Interviewer: The target is bacterial 2-C-methyl-D-erythritol 2,4-cyclodiphosphate synthase: MALRIGHGFDIHRVVTGRALVLGGVTIPWDRGLEGHSDADALLHAITDAILGALALGDIGQWFPPGDERYRGIASGLLLRAVLDDPRVTPWQVVNLDATVLAERPRLAPHRPAMCQAIARLLGVPMEVISVKATTCEGTDAIGRGEAIAAHAVVLLERRG

The starting design is an 83-residue minibinder: MSEERKRAVNAFEFLVELAKRFIDNAEKNKSGLSKESQKKTLEYYLEQIESLYKEIMESDPDDEEIKEKYKEMKEAAEKFLSR

Computed backbone of the complex, before any changes:
């Protein structure tokens, strides 16, 4: 078995009084996302995709929301903890495709920085990282600006 | 302790534990990573740990527990990287 595919999804409520962090990038906005960590929905979805590809559970099982040790920790560190676990290190990321669902703010200017940050965290070239953004055309909680969500799909290959 | 300091201490302790586990797994040949990849990973941890250490020391320069953890981690990492 040389290849594994994984999918992750995460959604967070939009709130005032917090910074918006997506894909490891702080995005200028007057609002942010509610959560125990920095609430980076994109990195959470990526983490879940990697865990799912290896049948290792999900981010909440690895980092329970009620555990004070994880309060306020940047989501990139949680992702590194997963990537550097000996059950995961035998696998490398072949590529990643992700979609952020957000009505606001505009994410297009920030996509290169997000791809760069994700590529650094995963230890891969930027050309295998795709981050897309879409609205929900005003039609649901995301379209009303009440939430931001992310999907991620990852392909893993066993090293060597 | 301020929320900013709590965040920094939590992240610092998390990273120190992660780095120690990484070194232990690498020494037992459990990681499956090349020596070059092991070096890059540990250097990433050290960069993050040092940044948090400076932040913590700015807010409480008398935290001897954090100083000792930092010193121990730095020594273990340098020994590992020099092999």
């Amino acid at each position: 078995m040389a290849l594994r595919i994984g999918h992750g999804f995460d959604i967070h409520r939009v709130v005032t009084g917090r910074a918006l962090v997506l894909g490891g990038v702080t995005i200028p906005w007057d609002r942010g996302l509610e959560g125990h960590s920095d609430a980076d929905a994109l990195l959470h979805a990526i983490t879940d995709a990697i865990l799912g590809a290896l049948a290792l559970g999900d981010i909440g099982q690895w980092f329970p929301p009620g555990d004070e040790r994880y309060r306020g920790i940047a989501s990139g560190l949680l992702l590194r903890a997963v990537l550097d676990d000996p059950r995961v290190t035998p696998w490398q990321v072949v590529n990643l495709d992700a979609t952020v669902l957000a009505e606001r703010p505009r994410l297009a200017p920030h996509r290169p920085a997000m791809c760069q940050a994700i590529a650094r965290l995963l230890g891969v070239p930027m050309e295998v990282i795709s981050v897309k953004a879409t609205t929900c055309e005003g039609t649901d909680a995301i379209g009303r600006g009440e939430a931001i969500a992310a999907h991620a799909v990852v392909l893993l290959e066993r090293r060597g | 302790m301020s929320e900013e300091r709590k965040r920094a201490v939590n992240a610092f302790e998390f990273l120190v534990e992660l780095a120690k586990r990484f070194i232990d797994n690498a020494e037992k040949n459990k990681s499956g990573l090349s020596k070059e990849s092991q070096k890059k990973t540990l250097e990433y941890y050290l960069e993050q740990i040092e940044s948090l250490y400076k932040e913590i020391m700015e807010s409480d320069p008398d935290d001897e527990e954090i100083k000792e953890k930092y010193k121990e981690m730095k020594e273990a990492a340098e020994k590992f990287l020099s092999r």

How does it sit?

Designer: Its first helix lies along the target's stretch from F63 to P86, with binder F14 among several hydrophobic side chains. A loop reaches target T89, and the second helix meets target R80 and D84. All structures and binding changes here are computed, and none is confirmed by measurement.

Interviewer: Binder N25 rests on target P86, while binder Y45 packs against and hydrogen-bonds to target D84. Does N25F/Y45N weaken or strengthen the association?

Designer: It is predicted to weaken it greatly. The mutant has no reliable placement on the target. Asparagine may be too short to replace tyrosine, but either mutation could be responsible.

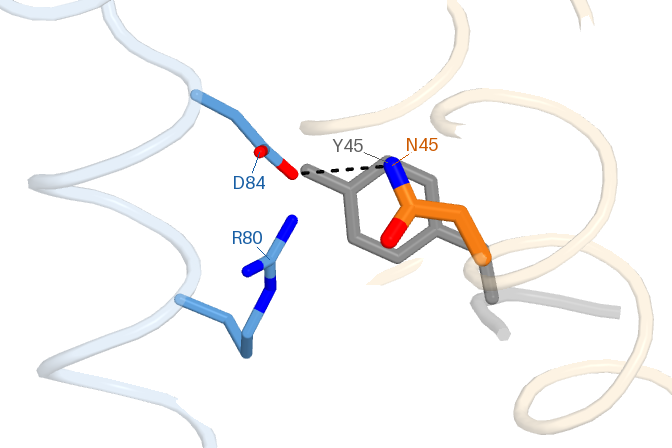
Binder Y45N near target R80 and D84, with the old side chain gray, the new one orange and target residues blue. Each close-up shows one of several predicted models, with close polar atoms joined by dashes; the discussion ignores those that don't recur across predictions.

Interviewer: Binder K6 has no steady contact, and A11 grazes target I73 and L77. Does K6L/A11G give the target a stronger partner?

Designer: Yes, a stronger one in the model, and it becomes the incumbent. Binder L6 brushes target R71 and G11 grazes what alanine did, so the contacts don't explain the gain.

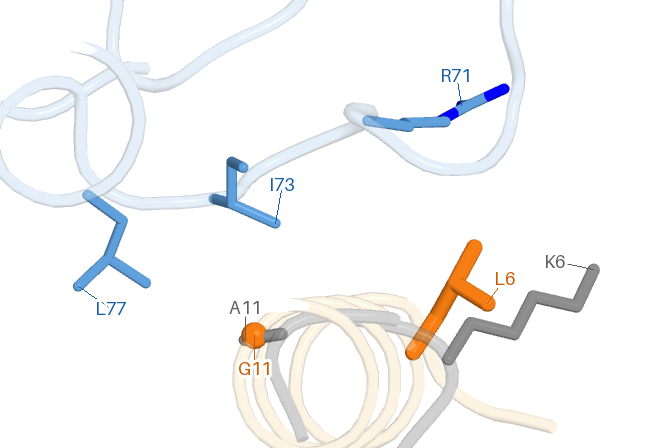
Binder A11G and K6L beside target R71, I73 and L77.

Interviewer: Binder L15 packs on target L77, and the backbone of binder S31 hydrogen-bonds to target T89. True or false: L15A/S31T boosts affinity.

Designer: True, predicted affinity rises, and both mutations carry forward. Those contacts persist, and binder T41 and Y45 gain hydrogen bonds to target R80, though binder F14 leaves target F63. Perhaps the smaller alanine lets the helices settle differently.

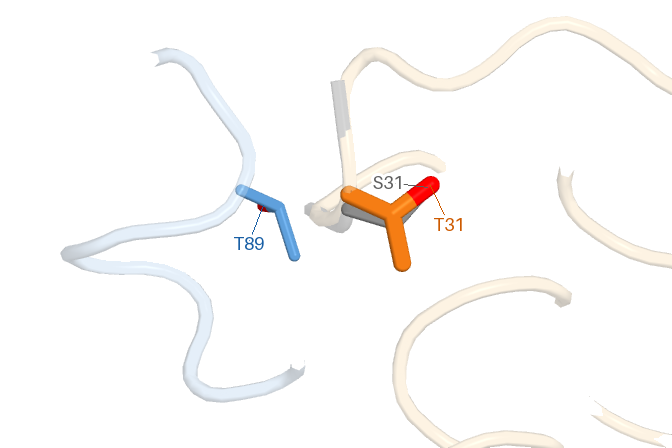
Binder S31T beside target T89.

Interviewer: Binder N10 hydrogen-bonds to the backbone of target E68 and R71, and binder A15 touches target L77. Does N10T/A15G strengthen the hold?

Designer: No, modelled binding gets much weaker. Binder T10 lacks those bonds, G15 loses its contact, and F14 leaves target L77 and A81. Threonine probably cannot reach, and glycine may loosen the helix.

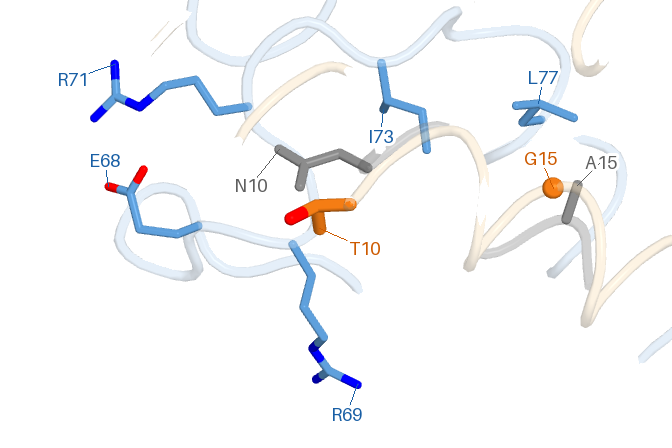
Binder N10T and A15G near target E68, R71 and L77.

Interviewer: Binder F14 nestles among target Y70, I73, L77, L78 and A81, with binder A15 on target L77. Is F14W/A15P likely to be stickier?

Designer: No, it is expected to be far less sticky. Tryptophan adds target F63, but binder N10 loses its backbone bonds. Proline may distort the helix, so tryptophan can't be judged separately.

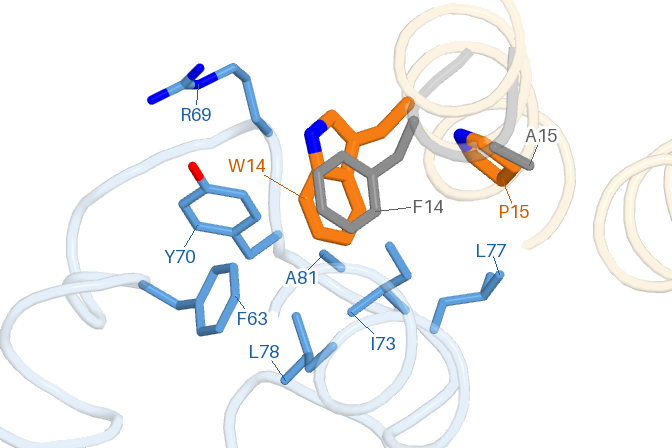
Binder F14W and A15P near target F63, Y70, I73 and L77.

Interviewer: F14I/F22M changes that same binder F14, plus F22, which lies against target D84. Does it bring stronger binding than the incumbent's?

Designer: No, computed binding weakens. Binder I14 keeps only target Y70 and I73, and M22 has no stable contact. Both rings plausibly cover surface that their replacements miss.

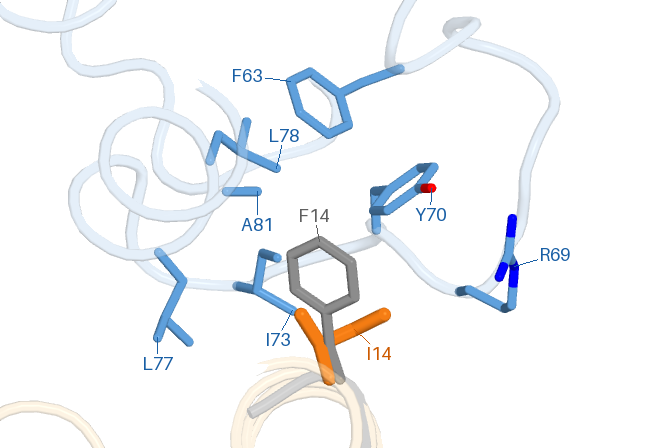
Binder F14I near target Y70, I73, L77, L78 and A81.

Interviewer: Binder A15 and L18 touch target L77 and A81, respectively. Does A15H/L18H weaken or strengthen the association?

Designer: It weakens it sharply in the prediction. The histidines keep those partners, but binder T41 and Y45 lose their bonds to target R80. Polar rings probably suit this greasy surface poorly.

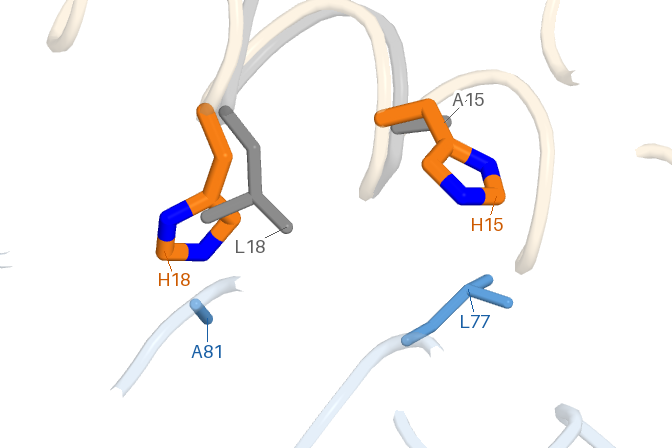
Binder L18H and A15H beside target L77 and A81.

Interviewer: Binder T31 bonds through its backbone to target T89, and binder Y44 packs on target R80 and L121. Is T31Q/Y44D a stronger partner?

Designer: No, a weaker one by prediction. The pose shifts, with binder Q31 bonding to target D84 and R159, while binder D44 just grazes target L77. The new bonds apparently don't repay the lost aromatic packing.

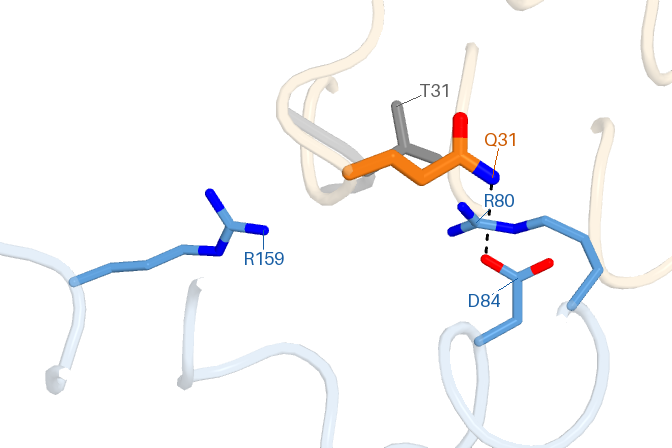
Binder T31Q near target R80, D84 and R159, with the old binder laid onto the new pose.

Interviewer: Binder F22 lies on target D84, and binder Y44 on target R80 and L121. True or false: F22L/Y44S raises affinity.

Designer: False; predicted affinity falls. Binder L22 makes no lasting contact and S44 scarcely reaches target R80. The smaller side chains seem unable to span the gap.

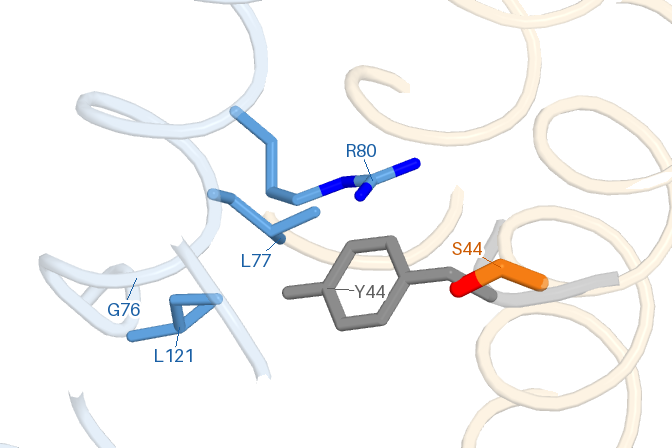
Binder Y44S near target R80 and L121.

Interviewer: Binder L33 rests on target T89 and R159, and binder Y44 again on target R80 and L121. Does L33Y/Y44R tighten the hold?

Designer: No, the modelled hold loosens. Binder Y33 bonds to target L83 and D84, and binder R44 to the backbone of target R120. But R44 sits near target R80, which loses its bonds to binder T41 and Y45, so repulsion may contribute.

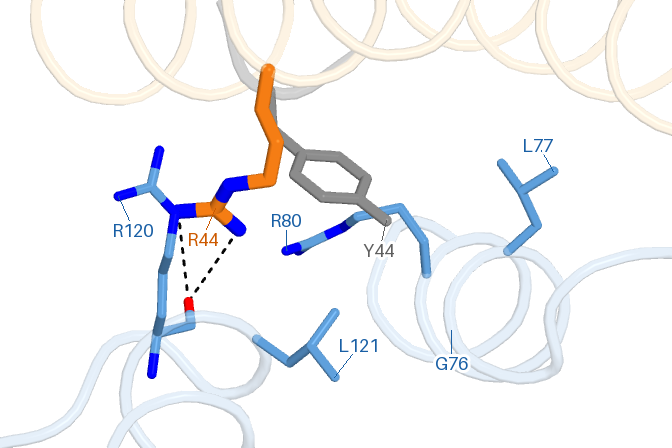
Binder Y44R near target R80, R120 and L121.

Interviewer: Binder R7 touches target G72, near the like charges of target R18 and R71, while binder E55 has no steady contact. Is R7E/E55L likely stickier?

Designer: No, it is predicted to be about the same, so the incumbent stays. Binder E7 packs on target R71 and G72, and L55 stays off the interface. Removing the like charge brings no evident gain.

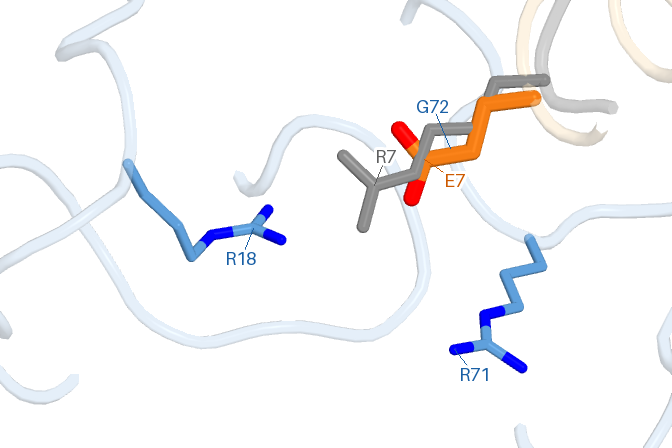
Binder R7E near target R18, R71 and G72.

Interviewer: Binder E3 forms a salt bridge with target R71, and binder F14 occupies its hydrophobic patch. Does E3L/F14Q bring about stronger binding?

Designer: No, predicted binding weakens greatly. The salt bridge goes, and binder Q14 touches only target R69. Vacating the patch is probably costly, though the two losses can't be separated.

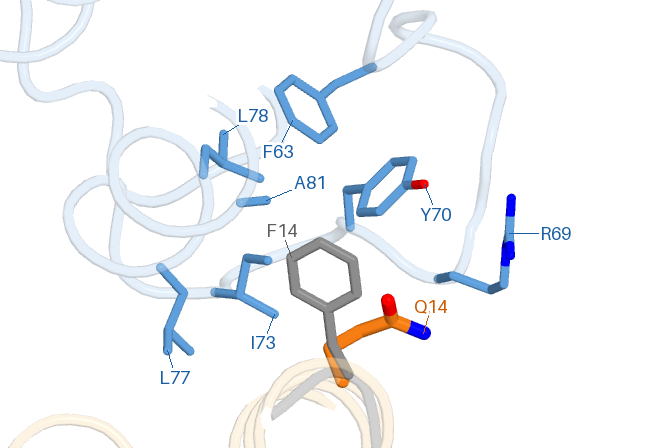
Binder F14Q near target R69, Y70, I73 and L77.

Interviewer: Binder G11 grazes target I73 and L77, and binder G32 has no regular partner. Does G11N/G32Y weaken or strengthen the association?

Designer: It strengthens it in the model, giving a new incumbent. Binder N11 bonds to the backbone of target G72 and A74 and packs on I73. Binder Y32 lies on target T89 and P90, taking over the backbone bond to T89 from binder T31. Both seem to use previously unoccupied surface, and either could drive the gain.

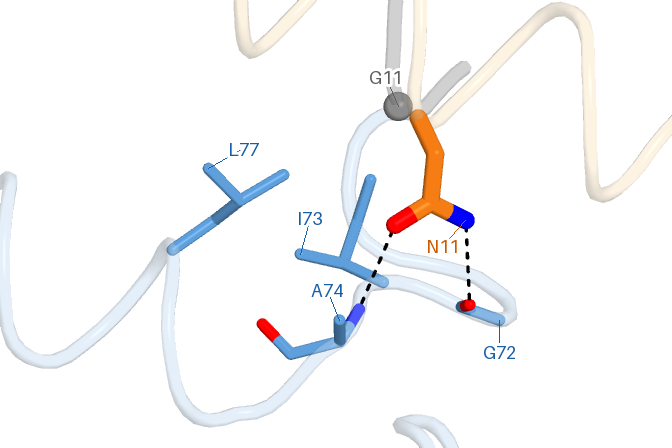
Binder G11N beside target G72, I73 and A74.

Interviewer: Binder N25 sits on target P86, and binder Q48 brushes target L77. Does N25K/Q48I give the target a stronger partner?

Designer: No, a much weaker one as computed. Binder K25 bonds to the backbone of target D84, and binder I48 packs on target L77. However, binder Y32 loses its bond to target T89, and binder Y45 its packing on target D84, suggesting that the neighbours are disturbed.

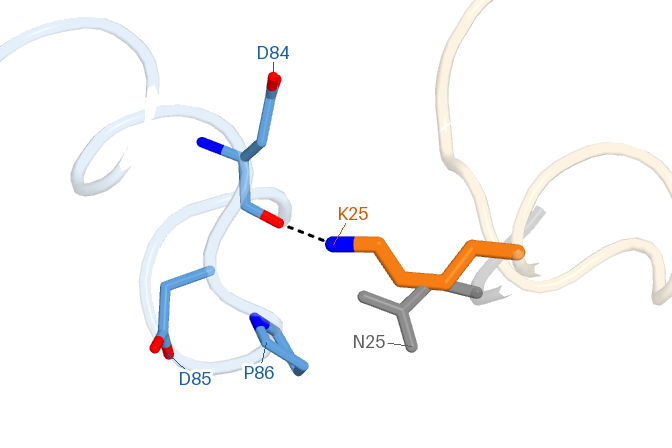
Binder N25K near target D84, D85 and P86.

Interviewer: Binder T41 hydrogen-bonds to target R80, and binder Q48 skims target L77. True or false: T41F/Q48I boosts affinity.

Designer: False; predicted affinity drops steeply. Binder F41 trades the bond for packing on target R80 and G123, and binder I48 again meets target L77. The lost bond may matter, but Q48I, shared with the previous mutant, is also suspect.

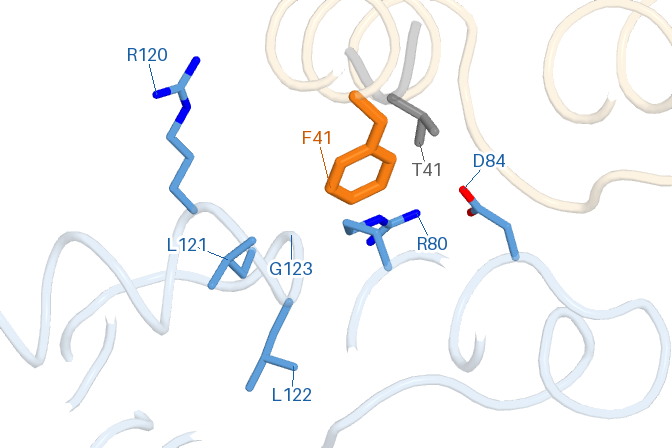
Binder T41F near target R80 and G123.

Interviewer: Binder N11 bonds to the backbone of target G72 and A74, and binder Y44 packs on target R80 and L121. Does N11L/Y44S strengthen the hold?

Designer: No, modelled binding gets far weaker. Binder L11 touches target G72 and I73 without bonding, binder S44 loses contact, and the pose shifts. Losing attachments on both helices probably lets the binder slide.

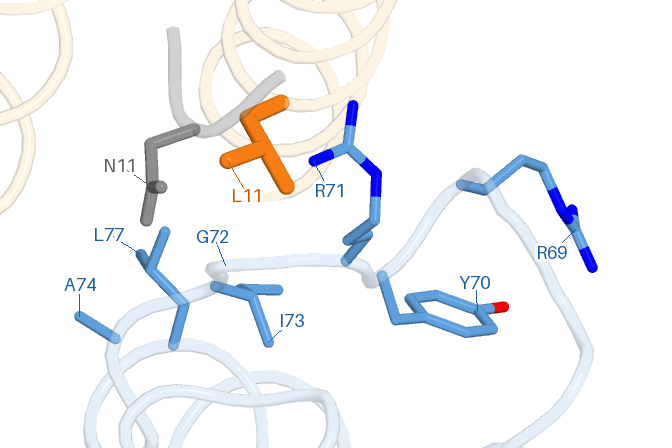
Binder N11L beside target G72, I73 and A74.

Interviewer: Which design comes out best overall?

Designer: The one carrying K6L/A11N/L15A/S31T/G32Y, predicted to bind far better than the start, with a confidently modelled interface: MSEERLRAVNNFEFAVELAKRFIDNAEKNKTYLSKESQKKTLEYYLEQIESLYKEIMESDPDDEEIKEKYKEMKEAAEKFLSR

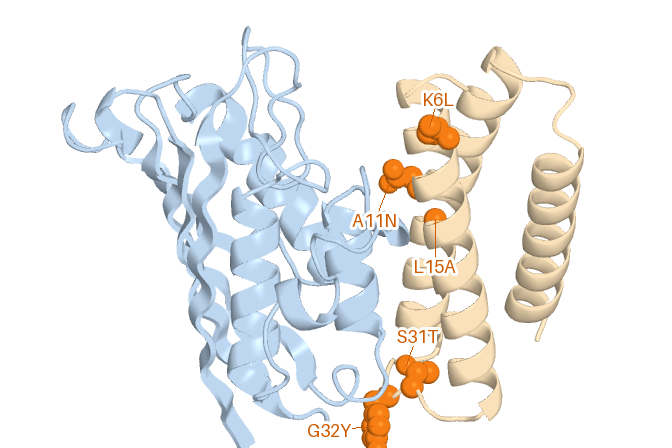
The final complex, with the target pale blue, the binder pale orange and side chains that differ from the start as orange spheres.

Interviewer: What does this target want from a binder?

Designer: Mutations come in pairs, so single positions are inferences. The predictions favor phenylalanine at binder position 14, against target Y70, I73, L77 and L78, flanked by nonpolar binder A15 and L18. They favor asparagines at binder 10 and 11, whose amides bond to the backbone of the target's R71 to A74 loop.

Around target R80 and D84, they favor aromatic binder F22, Y44 and Y45, with binder T41 as a hydrogen-bonding partner. Binder Y32 covers target T89 and P90, and binder N25 and Q48 are best left alone.

They disfavor glycine, proline or histidine at binder 15, a smaller or polar residue at 14, and a small or charged one at 44. New contacts are no guarantee of better predicted binding when established ones are lost.